# Editing a nanobody against an AMP-binding enzyme domain

The target is the AMP-binding enzyme C-terminal domain-containing protein from Acidobacteriota: MATGDKFFCDSEGYYHYCGRADDMLKVAGMWVSPMEVENALLGHPYIAEAAVVGATDERGLSYSVAHVVLRGNAQGSEKLAAEICEHVKARLVSYKVPREVRFCAELPKTVTGKIQRFKLRGA

The starting binder is a nanobody of 121 residues: QVQLQESGGGLVQAGGSLRLSCAASGRGYIIGDMGWYRQAPGKERELVATITFSGSTKYADSVRGRFTIARDNAKNTVYLQMNSLNPEDTAVYYCNAEALDEGPGRIEEYWGQGTQVTVSS

Numbering runs sequentially along each chain, with no antibody scheme. Every structure and binding outcome here comes from computation, and none is measured.

The site joins target loops carrying P45, Y46 and R71 through Q75 to a helical surface running from K79 to R91. The binder's I30, L100 and I107 gather around target Y46, while its E98 and E109 form salt bridges with target K79.

Residues belong to the binder unless marked as the target's. Each round edits the reference, meaning the best design so far, and is judged against it.

## Round 1: L100→A

Problem: Does L100→A leave predicted binding unchanged?

Solution: No, it goes down sharply. In the reference, this CDR3 leucine rests against target Y46, R71 and A74. With alanine, no reliable pose emerges. A lone methyl group probably cannot fill the space between those residues.

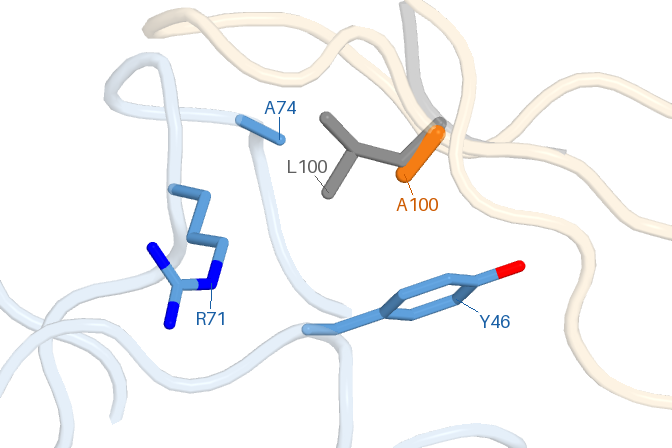
L100→A is laid onto the reference pose beside target Y46, R71 and A74, with the old side chain gray, the new one orange and the target's residues blue. The close-ups each come from a single predicted structure, whose polar contacts are dashed; only those that persist from model to model count as bonds in the text.

## Round 2: F53→W and S56→I

Problem: Is the variant with F53→W and S56→I predicted to strengthen or weaken binding?

Solution: It is predicted to weaken it. In CDR2, W53 keeps phenylalanine's contact with target P45 and adds target H87. I56 reaches target E86, where serine had no steady partner. Elsewhere, however, E98 loses a hydrogen bond to target Y46, L100 leaves target A74, and E102 leaves target R71. The added bulk may shift the binder at CDR3's expense.

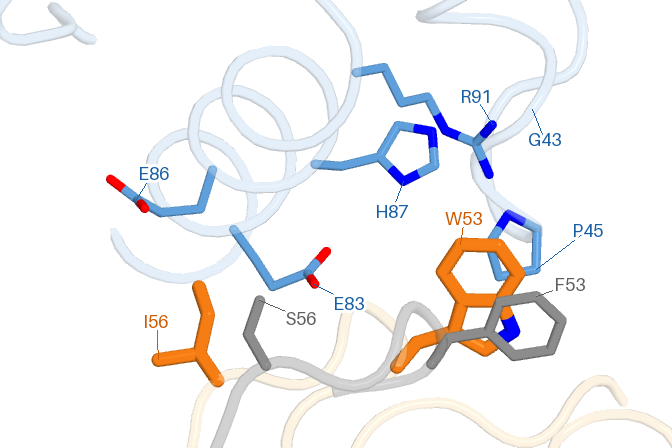
F53→W and S56→I are shown with target P45, E83, E86 and H87.

## Round 3: G105→Q

Problem: If you tried G105→Q, what would you expect of predicted binding?

Solution: A steep decline. G105, in CDR3, only grazes the target loop from R71 to Q75, yet the glutamine variant cannot be placed with confidence. Glycine may leave necessary room here, or allow a backbone turn that other residues resist.

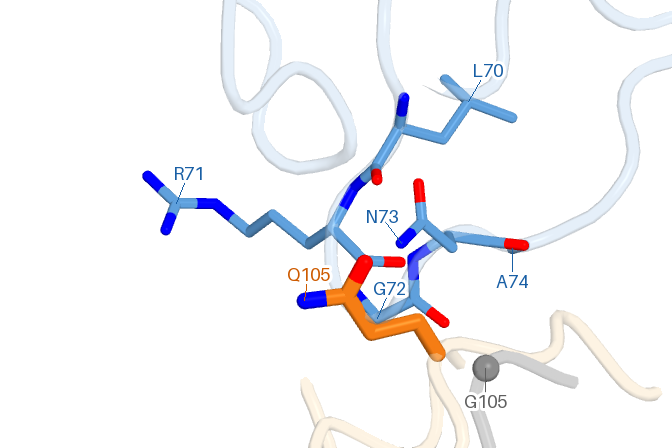
G105→Q is laid onto the reference pose beside target L70 through A74.

## Round 4: G105→V

Problem: If we make G105→V, do we lose predicted affinity?

Solution: Yes, it falls a long way. Glycine's light touch on the target loop again gives way to an uncertain pose. Valine is shorter than glutamine and nonpolar, so the difficulty seems to lie in having a side chain here, whatever its polarity.

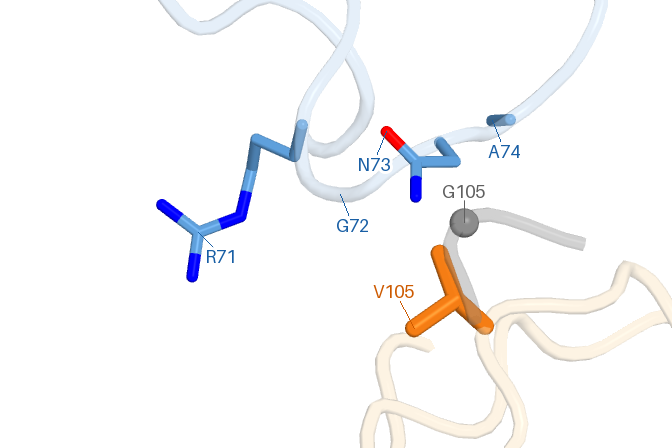
G105→V is shown with target R71, G72, N73 and A74.

## Round 5: P104→S and G105→L

Problem: Is complex formation predicted to be favoured or disfavoured by P104→S with G105→L?

Solution: Strongly disfavoured. P104 just brushes target G72, next to the glycine, and the variant has no dependable pose. Replacing G105 could suffice to explain this, so we learn little about serine.

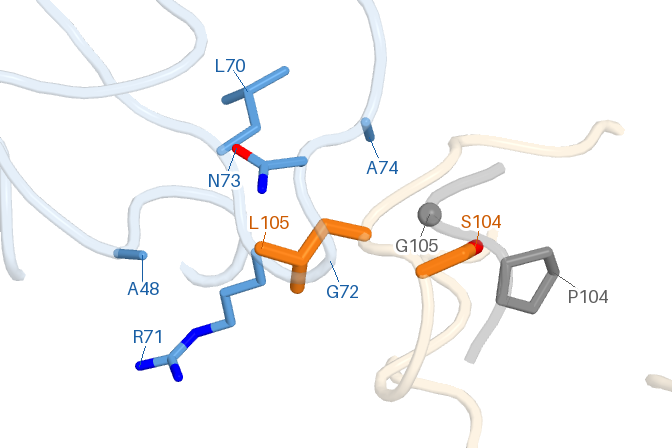
P104→S and G105→L are laid onto the reference pose near target R71 through A74.

## Round 6: L100→M and P104→T

Problem: Do L100→M and P104→T leave predicted binding unchanged?

Solution: No, it drops substantially, and the binder's position becomes uncertain. Methionine is hydrophobic but unbranched, and may not reproduce leucine's fit against target Y46, R71 and A74. Threonine also frees the backbone that proline constrained near target G72. We cannot separate the two effects.

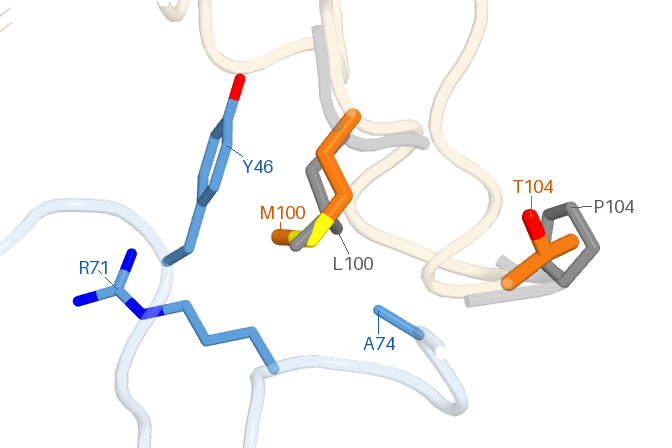
L100→M and P104→T are shown with target Y46, R71 and A74.

## Round 7: E98→V and L100→P

Problem: Are E98→V and L100→P together predicted to strengthen or weaken binding?

Solution: To weaken it greatly, leaving no trustworthy pose. E98, in CDR3, lies against target Y46, hydrogen-bonds to it and pairs with target K79. Valine has no polar side chain for such bonds. Proline replaces leucine's packing surface and restricts the backbone, so either edit could be responsible.

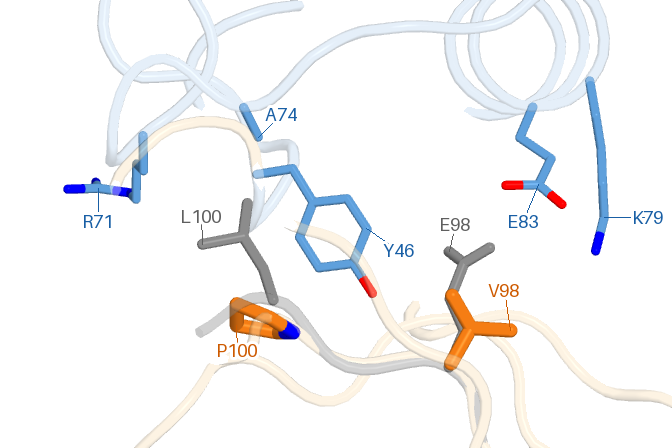
E98→V and L100→P are laid onto the reference pose with target Y46, R71, A74, K79 and E83.

## Round 8: I30→M

Problem: What would you anticipate for predicted binding with I30→M?

Solution: A large decline. I30, in CDR1, nestles against target P45, Y46 and R71, whereas the methionine variant finds no convincing placement. Both residues are hydrophobic, which suggests that isoleucine's compact, branched shape matters.

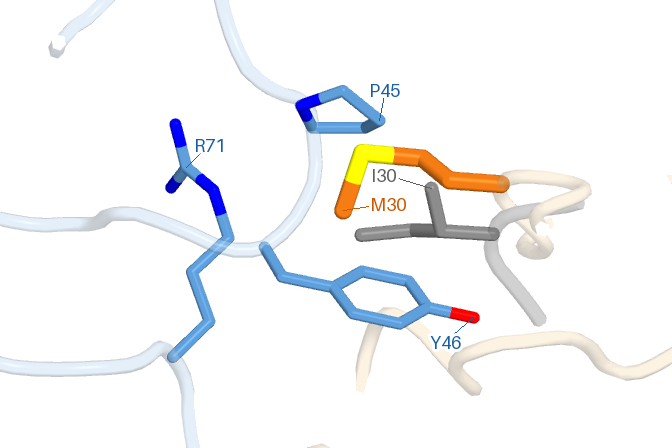
I30→M is shown with target P45, Y46 and R71.

## Round 9: E98→Y and G105→L

Problem: If we make E98→Y and G105→L, does predicted affinity suffer?

Solution: Yes, severely, and no pose is credible. Tyrosine removes a negative charge near target E83, but it cannot form glutamate's salt bridge with target K79 and may crowd target Y46. Since the sensitive glycine changes too, tyrosine's own effect is unknown.

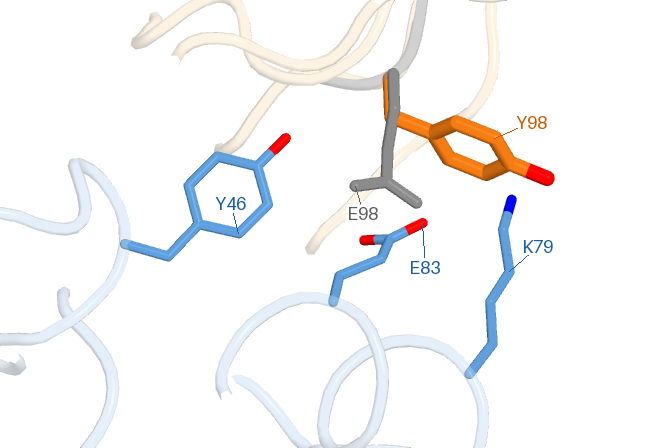
E98→Y is laid onto the reference pose with target Y46, K79 and E83.

## Round 10: G105→I and R106→L

Problem: Do G105→I and R106→L favour or disfavour the modelled complex?

Solution: They disfavour it heavily. R106, in CDR3, makes only glancing contact with target A74, beside the glycine. With hydrophobic side chains at both positions, the pose is unresolved. This fits the other G105 replacements and says little about R106.

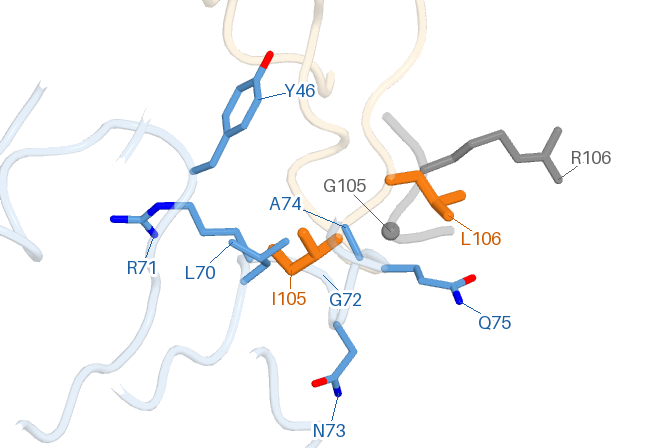
G105→I and R106→L are laid onto the reference pose near target Y46 and L70 through Q75.

## Round 11: P104→E

Problem: Does P104→E leave predicted binding unchanged?

Solution: No, it goes up, and this variant becomes the reference. Proline skims target G72, while glutamate has no steady target partner, so the contacts do not explain the gain. A freer backbone or the added charge might help. Proline is evidently dispensable, which points suspicion at the accompanying edits in rounds 5 and 6.

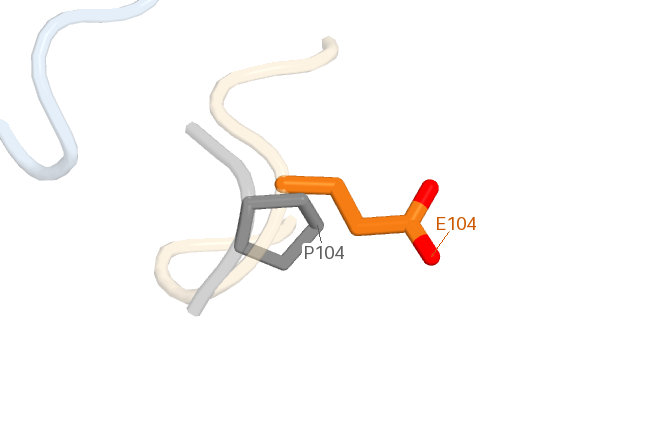
P104→E is shown, with no target residue close enough to draw.

## Round 12: S56→I

Problem: Is S56→I alone predicted to strengthen or weaken binding?

Solution: Neither; predicted binding stays about the same, and the edit is not kept. Isoleucine meets target E86 where serine had no lasting contact, but that packing seems worth little by itself. This makes F53→W the likelier cause of round 2's decline, although the reference has since changed.

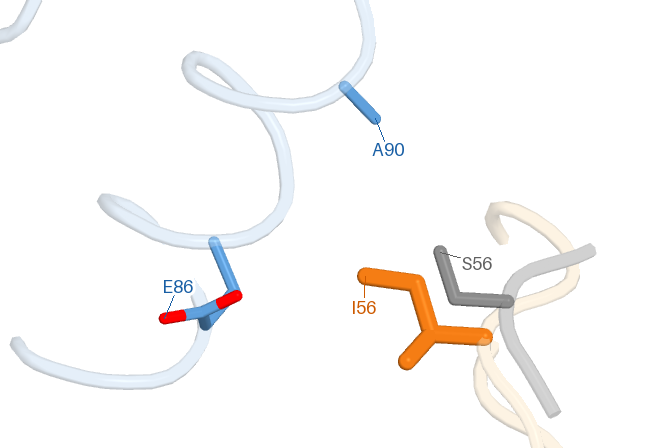
S56→I is shown with target E86 and A90.

## Round 13: D33→T and S56→I

Problem: If you tried D33→T with S56→I, what prediction for binding would you expect?

Solution: An improvement, and both edits enter the reference. D33, in CDR1, holds a negative charge close to target E83, while neutral threonine only lightly touches that residue. I56 now lies against both E86 and A90 on the target helix. The gain comes even though E98 loses its salt bridge with target K79.

Because S56→I alone changed little, relief of charge repulsion is a plausible cause. D33→T is not tested alone, however, and the edits may cooperate.

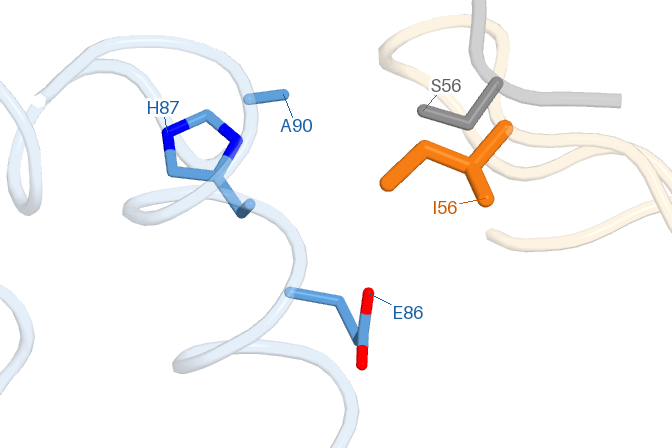
S56→I is shown with target E86, H87 and A90.

## Round 14: E98→Y and G105→L

Problem: If we make E98→Y and G105→L in this updated reference, do we lose predicted affinity?

Solution: Yes, it falls sharply, again without a reliable pose. E98 has no salt bridge left to lose, so that cannot be the explanation here. Disturbing its bonds to target Y46, or crowding target G72 through Q75 with leucine, could be.

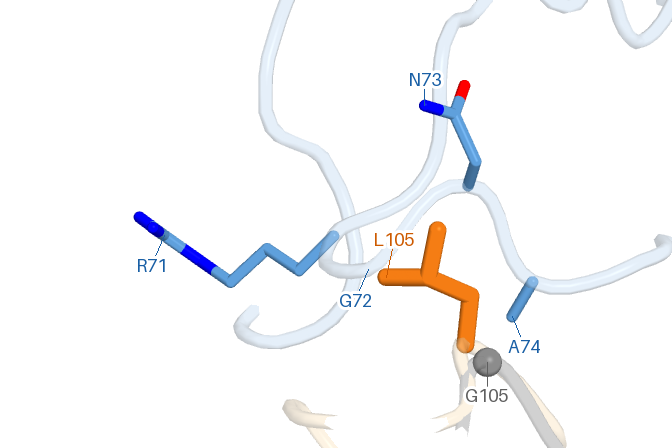
G105→L is laid onto the reference pose beside target R71 through A74.

## Round 15: I30→L and S54→R

Problem: Is complex formation predicted to be favoured or disfavoured by I30→L with S54→R?

Solution: Markedly disfavoured, with the placement left in doubt. Leucine moves the branch point of the side chain that fits target P45, Y46 and R71. In CDR2, S54 has faint contact with target H87 and R91, so arginine would bring bulk and positive charge near another arginine. Either edit could hurt.

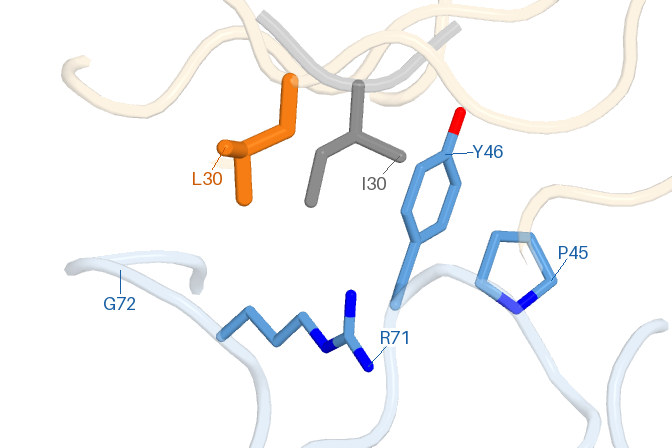
I30→L is shown with target P45, Y46, R71 and G72.

## Round 16: I31→G and S54→Y

Problem: Do I31→G and S54→Y leave predicted binding unchanged?

Solution: No, it goes far down. Y54 replaces serine's slight contacts with packing against target G43 and H87, plus a hydrogen bond to that glycine's backbone. I31 has no steady target contact, while G31 grazes target P45 and Y46. These new contacts do not explain the loss. Perhaps I31 supports the shape of CDR1, or tyrosine fits only with strain.

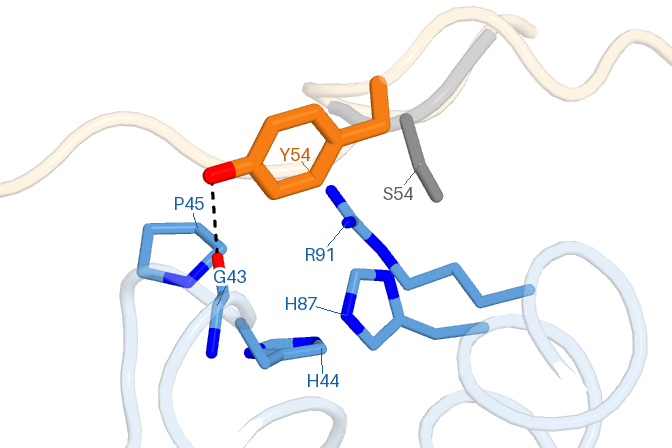
S54→Y is shown with target G43, H44, P45, H87 and R91.

## Round 17: I30→L and G105→V

Problem: Are I30→L and G105→V predicted to strengthen or weaken binding?

Solution: To weaken it considerably, with no settled pose. The pair alters both the packing against target P45, Y46 and R71 and the close approach to target G72 through Q75. G105→V was damaging alone in round 4, so leucine's share remains unclear.

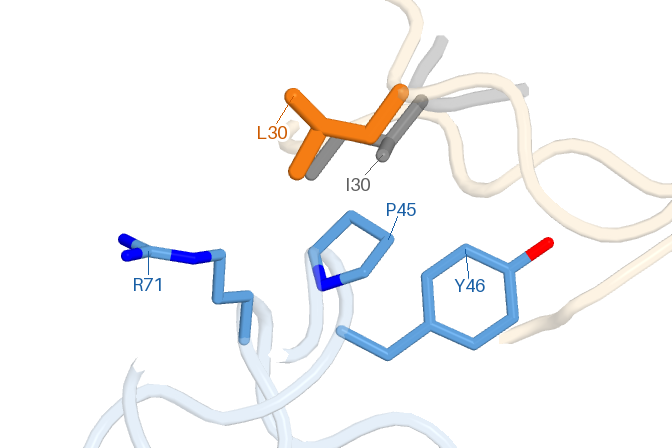
I30→L is shown with target P45, Y46 and R71.

## Round 18: R106→K

Problem: What would you anticipate for predicted binding with R106→K?

Solution: Essentially no change, so the reference keeps arginine. Lysine preserves both the positive charge and the marginal contact with target A74, suggesting that arginine's particular shape contributes little.

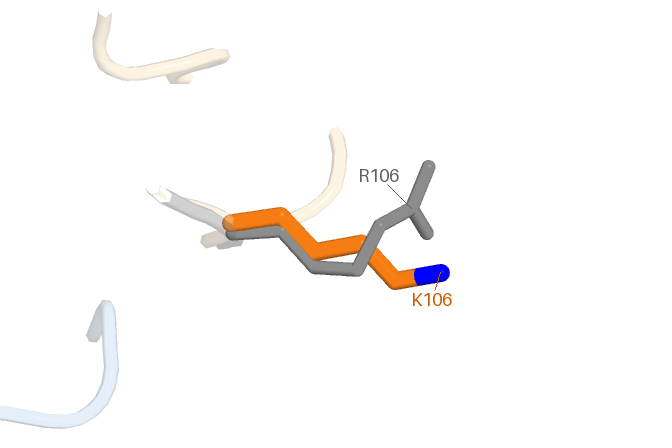
R106→K is shown, with no target residue near enough to draw.

## The resulting design

The best design comes from round 13 and carries D33→T, S56→I and P104→E: QVQLQESGGGLVQAGGSLRLSCAASGRGYIIGTMGWYRQAPGKERELVATITFSGITKYADSVRGRFTIARDNAKNTVYLQMNSLNPEDTAVYYCNAEALDEGEGRIEEYWGQGTQVTVSS

Its predicted binding is far better than the starting nanobody's, and its modelled interface is moderately confident.

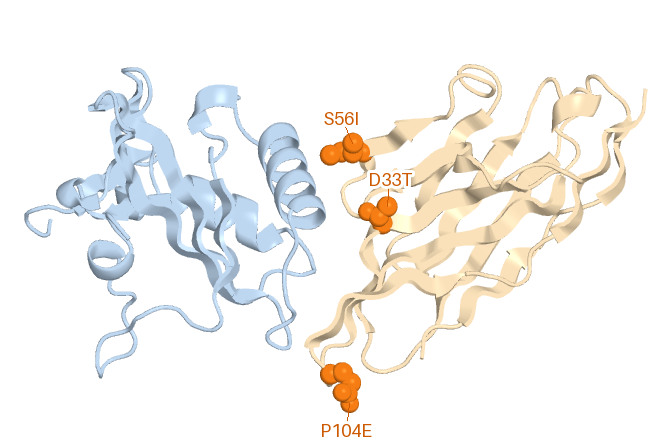
The whole final complex is shown with the target pale blue, the binder pale orange and the changed side chains as orange spheres.

## What this target wants

The predictions favour an intact cluster around target Y46. Isoleucine at 30 and leucine at 100 supply branched hydrophobic packing, joined by I107, while G32 and E98 supply hydrogen bonds. Glycine is preferred at 105, where every replacement tried comes with a large predicted loss.

Around that core, the best model pairs E102 with target R71 and E109 with target K79, and rests F53 on target P45 and T52 on target E83, though these contacts are not individually tested. The predictions favour neutral threonine at 33, near acidic target E83, together with isoleucine at 56 against target E86 and A90. They also favour glutamate over proline at 104, and accept arginine or lysine at 106.

They argue against shrinking L100, swapping I30 for methionine or giving position 105 a side chain. Larger residues at 53 and 54 also look risky, although they appear only in paired edits. Extra contacts at the rim do not guarantee better predicted binding, so the fit around target Y46 comes first.